# Side-chain changes in a minibinder against a Streptomycetaceae C40 family peptidase

The binder covers a surface of this C40 family peptidase where a helix lies beside several strands and their connecting loops. Aliphatic and aromatic side chains form the middle of the patch, with arginines around its rim.

Target sequence: YKRQPKGPGLGFCDRANGYAGGRCVASSTTGFDCSSLVQYGYWPTVQLPRTAAAQYNATSRRPVARGALKPGDLVFWSNRSGAIYHVGLYAGQSRILHAPKTGRDIRVEPIDTAMPAADYHGATRP

Starting binder, 75 residues in three helices: SEEEERKEIKELFEFFLEQIEFLQERRKKSSDKEEARKEIRNALGILRILLKLMPQYGIPSDELDKVRELVREFQ

Every structure and binding outcome described here is computed rather than measured.

In the starting model, binder helix 2 makes most of the contacts, setting Ile46 and Ile49 among target Leu37, Leu89 and Leu97. Binder helix 1 lies alongside, reaching target Pro71, Arg95 and Val108. Each design is made from, and compared with, the reference: the best design up to that point.

## Design 1: N42Q

Lengthening binder Asn42, in helix 2, to glutamine is predicted to weaken binding. The asparagine rests against target Tyr42, whereas the variant cannot be placed reliably on the target. The longer amide may fit poorly, but there are no new contacts to confirm this.

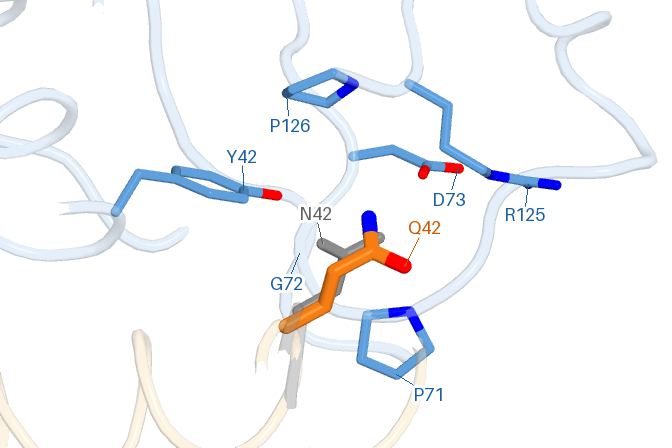
N42Q, with the old side chain in gray, the new one in orange and target residues, including Tyr42, Arg125 and Pro126, in blue. These views use one predicted model apiece and draw its polar contacts as dashes; the text follows the consensus of the predictions, so the two can differ.

## Design 2: R37D

With aspartate replacing Arg37 in binder helix 2, the design comes out behind in the prediction. The arginine has no lasting contact with the target, and the variant's placement is uncertain, so contacts do not explain the cost of this charge reversal.

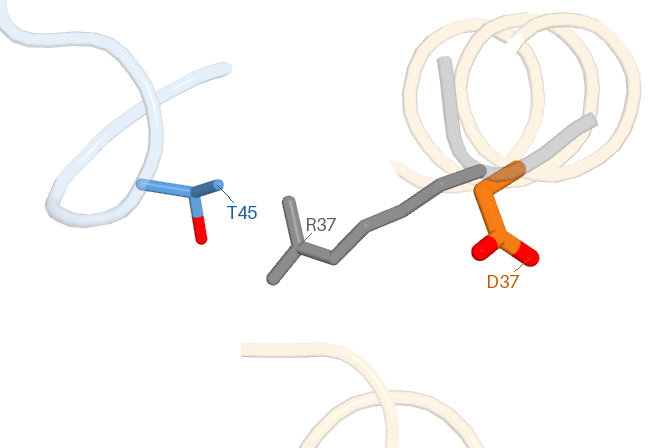
R37D, shown with target Thr45.

## Design 3: R41S

Serine in place of Arg41, also in binder helix 2, reduces predicted binding. The arginine lies against target Thr45 and Val46 and hydrogen-bonds to the Pro126 backbone, although it sits near the like-charged target Arg62. No dependable complex emerges for serine, which is probably too short to cover the same surface.

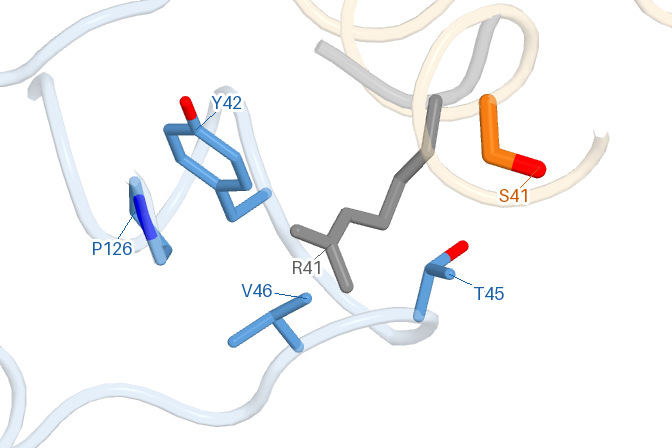
R41S beside target Thr45, Val46 and Pro126.

## Design 4: R48N

Changing Arg48 in binder helix 2 to asparagine is predicted to weaken binding greatly. The arginine donates hydrogen bonds to the backbone of target Tyr40 and Trp43, at the end of the target helix. The variant has no well-defined binding mode; asparagine plausibly lacks the reach and positive charge that suit these carbonyls.

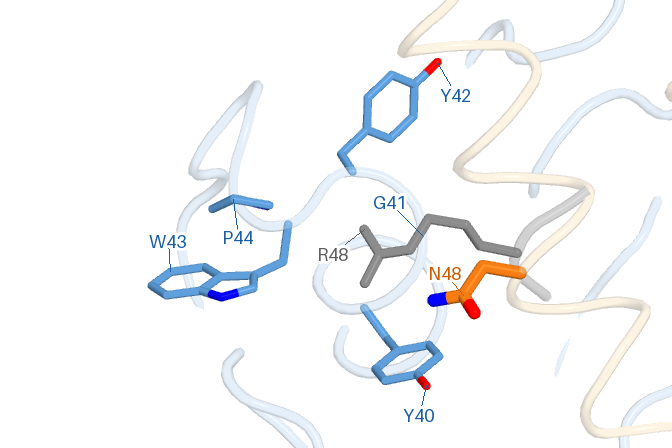
R48N beside target Tyr40, Trp43 and Pro44.

## Design 5: R48K

Lysine at binder position 48 is expected to give a much stronger binder. It keeps the hydrogen bonds to the backbone of target Tyr40 and Trp43 and also lies against Tyr40. Elsewhere, binder Gln75 now meets target Pro44. A slimmer side chain that is still long and positive may fit this site better. This design becomes the reference.

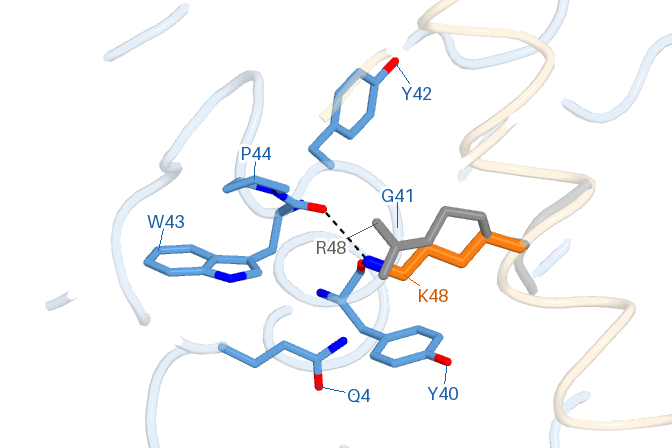
R48K with target Tyr40, Gly41, Trp43 and Pro44.

## Design 6: L12I

Predicted binding is reduced when Leu12 in binder helix 1 becomes isoleucine. Leucine contacts target Ala91 and Val108, while isoleucine retains only Val108. Branching closer to the backbone seems to cover this hydrophobic spot less well.

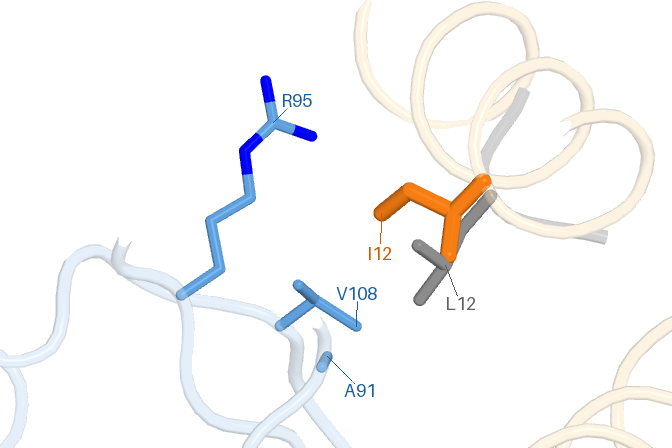
L12I near target Ala91, Arg95 and Val108.

## Design 7: G45K and F74R

Lysine for Gly45 in binder helix 2, together with arginine for Phe74 in helix 3, comes out far behind in the prediction. In the reference, the glycine grazes target Gly41 and the phenylalanine grazes target Thr45. The variant cannot be positioned with confidence. Lysine may crowd the closely spaced binder and target helices, but the loss of phenylalanine could also contribute.

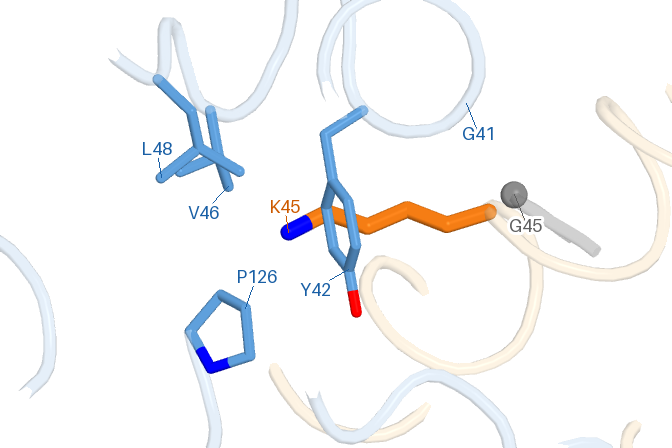
G45K laid onto the reference pose, near target Gly41, Tyr42 and Val46.

## Design 8: N42R

Arginine in place of binder Asn42 is predicted to strengthen binding. It keeps the contact with target Tyr42 and extends along target Arg125, despite the positive charge of that residue and of nearby target Arg62. Binder Ile49 gains target Ile106, while binder Arg41 loses target Val46 and its hydrogen bond to Pro126.

The added packing may outweigh the repulsion. Length alone is an unlikely explanation, since glutamine reduces predicted binding in the starting background. The reference now carries R48K and N42R.

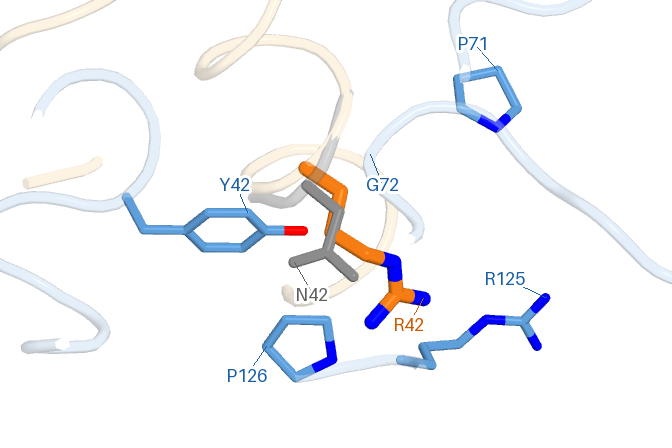
N42R among target Tyr42, Gly72 and Arg125.

## Design 9: E5S and E8F

Replacing Glu5 with serine and Glu8 with phenylalanine, both in binder helix 1, is expected to give a much weaker binder. Position 5 loses its salt bridge to target Arg107, and binder Ile46 loses target Gly72. Phenylalanine settles against target Arg95 and Val108, which the glutamate only brushes. That packing may not repay the loss of negative charge beside a basic rim, although the changes are not separated here.

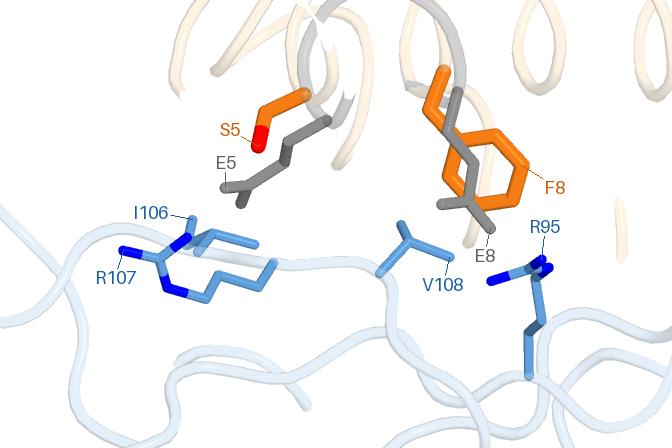
E5S and E8F with target Arg95, Arg107 and Val108.

## Design 10: R41S and L53N

Predicted binding falls sharply with serine for Arg41 and asparagine for Leu53 in binder helix 2. In the reference, the arginine contacts target Thr45, and the leucine contacts target Thr29 and Ile106. The variant yields no reliable complex. A polar amide probably suits the leucine's site poorly, but R41S is already unfavorable in design 3, so the share due to L53N is unknown.

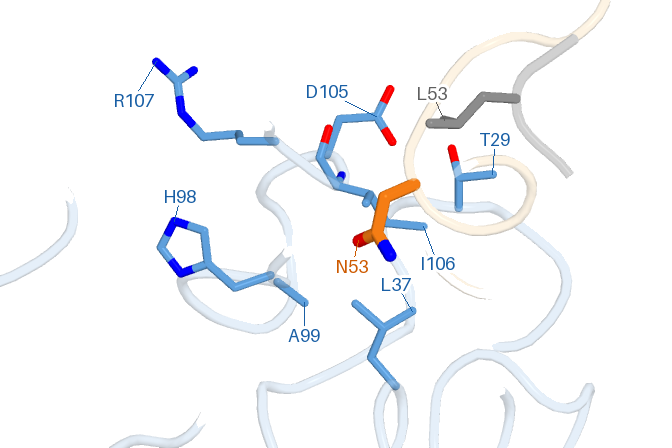
L53N laid onto the reference pose, near target Thr29, Asp105 and Ile106.

## Design 11: E8Y and L53K

Tyrosine for binder Glu8, combined with lysine for Leu53, is predicted to weaken binding markedly. Tyrosine turns a marginal contact with target Arg95 into packing and a hydrogen bond. Lysine stays against target Ile106, gives up Thr29 and forms a salt bridge to Asp105. These apparently favorable contacts do not explain the result. One possibility is that the binder's added positive charge is costly near the target's arginines.

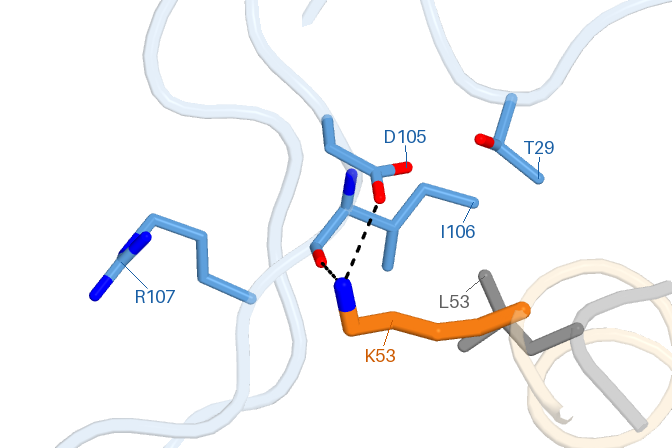
L53K with target Thr29, Asp105 and Ile106.

## Design 12: F15Y

Predicted binding is essentially unchanged when Phe15 in binder helix 1 becomes tyrosine. Phenylalanine makes no persistent target contact, and tyrosine only skims target Gln93 and Arg95. Binder Ile46, Ile49 and Leu53 lose contact with target Gly72, Ile106 and Thr29, respectively, at no evident net cost. The change is not carried forward.

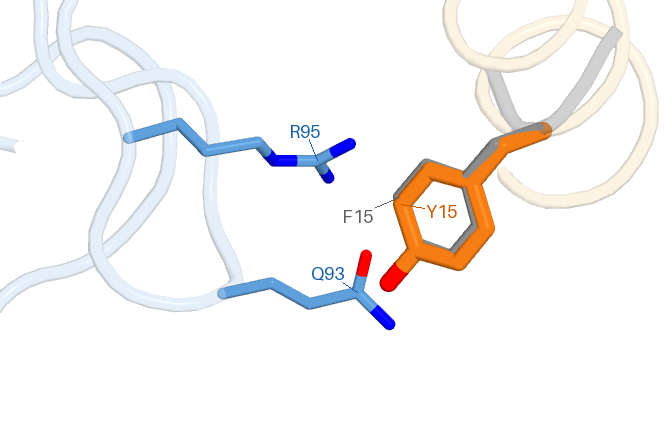
F15Y near target Gln93 and Arg95.

## Design 13: R41Q and G45A

Glutamine for Arg41 and alanine for Gly45, a turn apart in binder helix 2, come out ahead in the prediction. Glutamine preserves the contact with target Thr45. Alanine nestles against target Gly41 and Tyr42, where glycine hardly reaches the surface. Binder Glu8 gains a salt bridge to target Arg95, binder Leu12 meets the same arginine, and binder Arg42 reaches target Gly72.

A methyl group may fill a small gap and stabilize the helix, while glutamine removes a positive charge near the basic rim. Neither change can be credited alone. Both join R48K and N42R in the reference.

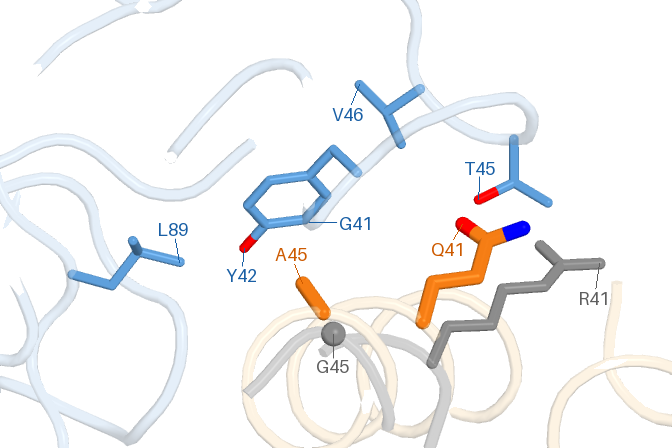
R41Q and G45A with target Gly41, Tyr42 and Thr45.

## Design 14: F15Y

In this reference, tyrosine for binder Phe15 is expected to give a weaker binder. Neither ring contacts the target consistently. Binder Leu12 loses target Arg95, and binder Gln75 loses a hydrogen bond to the backbone of target Trp43, suggesting an indirect effect.

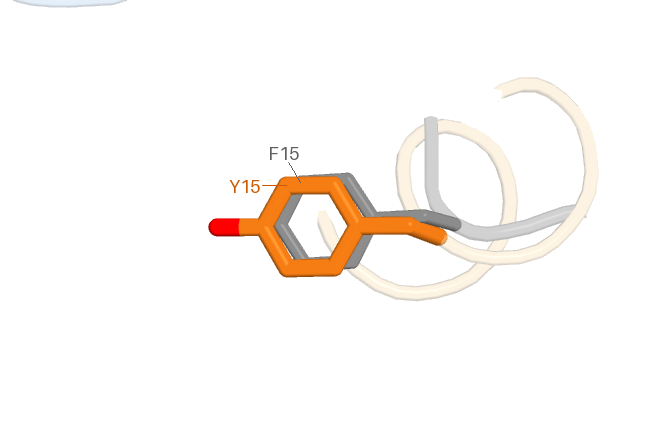
F15Y, with no target residue close enough to be drawn.

## Design 15: E5L

Leucine in place of binder Glu5 reduces predicted binding. The salt bridge to target Arg107 gives way to glancing contacts with target Ile106 and Val108. Binder Ile9 and Leu50 lose target Val108 and Leu97, respectively, and binder Gln75 loses its hydrogen bond to target Trp43. Together with design 9, this suggests that the site favors an acidic side chain.

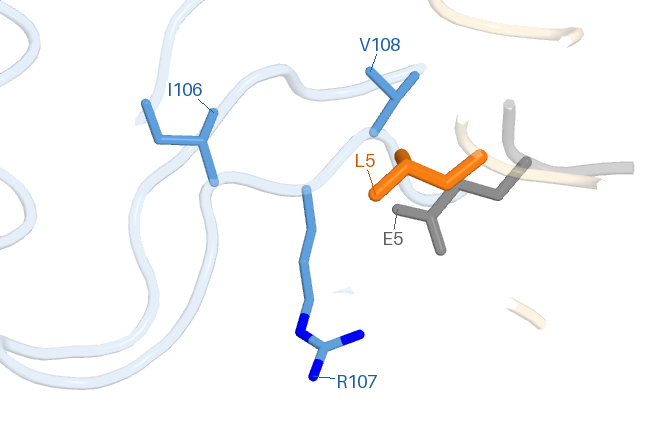
E5L beside target Ile106, Arg107 and Val108.

## Design 16: E8D and F15Y

Aspartate for binder Glu8, with tyrosine for Phe15, comes out about level in the prediction. The salt bridge to target Arg95 fades to a faint contact, and position 15 still has no steady partner. The contacts do not reveal why F15Y is tolerated here but not in design 14. The reference stands.

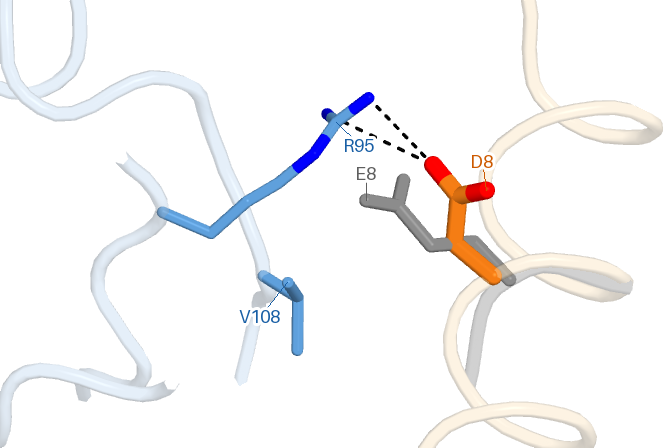
E8D with target Arg95 and Val108.

## Design 17: E8D

Shortening binder Glu8 to aspartate on its own leaves predicted binding much the same. The salt bridge to target Arg95 persists. Binder Gln56 gains a hydrogen bond to target Thr29, while binder Arg42 loses target Gly72. Either acid appears adequate, and the reference keeps glutamate.

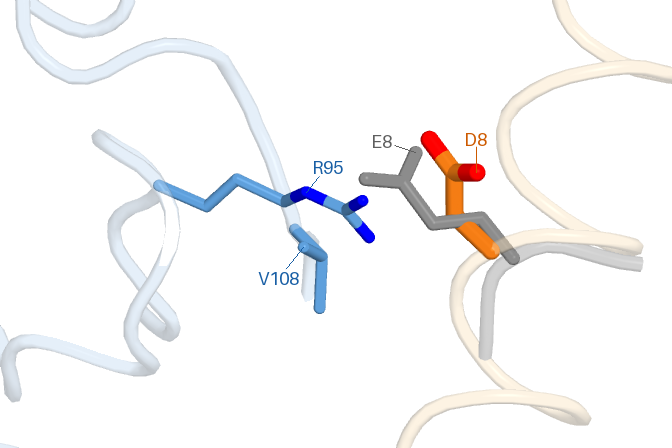
E8D beside target Arg95 and Val108.

## The design with R41Q, N42R, G45A and R48K

Design 13 is the best overall. It is expected to be a much stronger binder than the start, and its interface is modelled with confidence.

Final sequence: SEEEERKEIKELFEFFLEQIEFLQERRKKSSDKEEARKEIQRALAILKILLKLMPQYGIPSDELDKVRELVREFQ

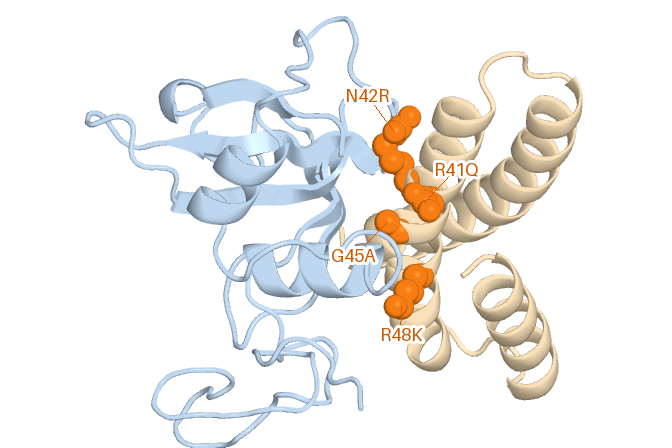
The whole final complex, with the target in pale blue, the binder in pale orange and the side chains from R41Q, N42R, G45A and R48K as orange spheres.

## What the predictions favor on this target

The predictions favor an interface carried by binder helix 2. Its Ile46, Ile49, Leu50 and Leu53 cover the hydrophobic middle of the site, and its Lys52 lies against target Phe32 and Tyr40. The clearest preference is at binder position 48, where lysine reaches the backbone of target Tyr40 and Trp43 and is predicted to do far better than arginine or asparagine. Arginine is favored at position 42, along target Tyr42 and Arg125. Glutamine at 41 and a small alanine at 45 are favored as a pair.

On binder helix 1, the models favor leucine at 12 and acids facing the basic rim: glutamate at 5 for target Arg107, and glutamate or aspartate at 8 for target Arg95.

The predictions argue against short polar residues at binder positions 41 and 48, aspartate at 37, glutamine at 42, isoleucine at 12 and leucine at 5. Tyrosine at 15 offers no predicted gain. Aromatics at 8, lysine at 45, polar or charged residues at 53 and arginine at 74 appear only in unfavorable pairs, so the case against each is less certain.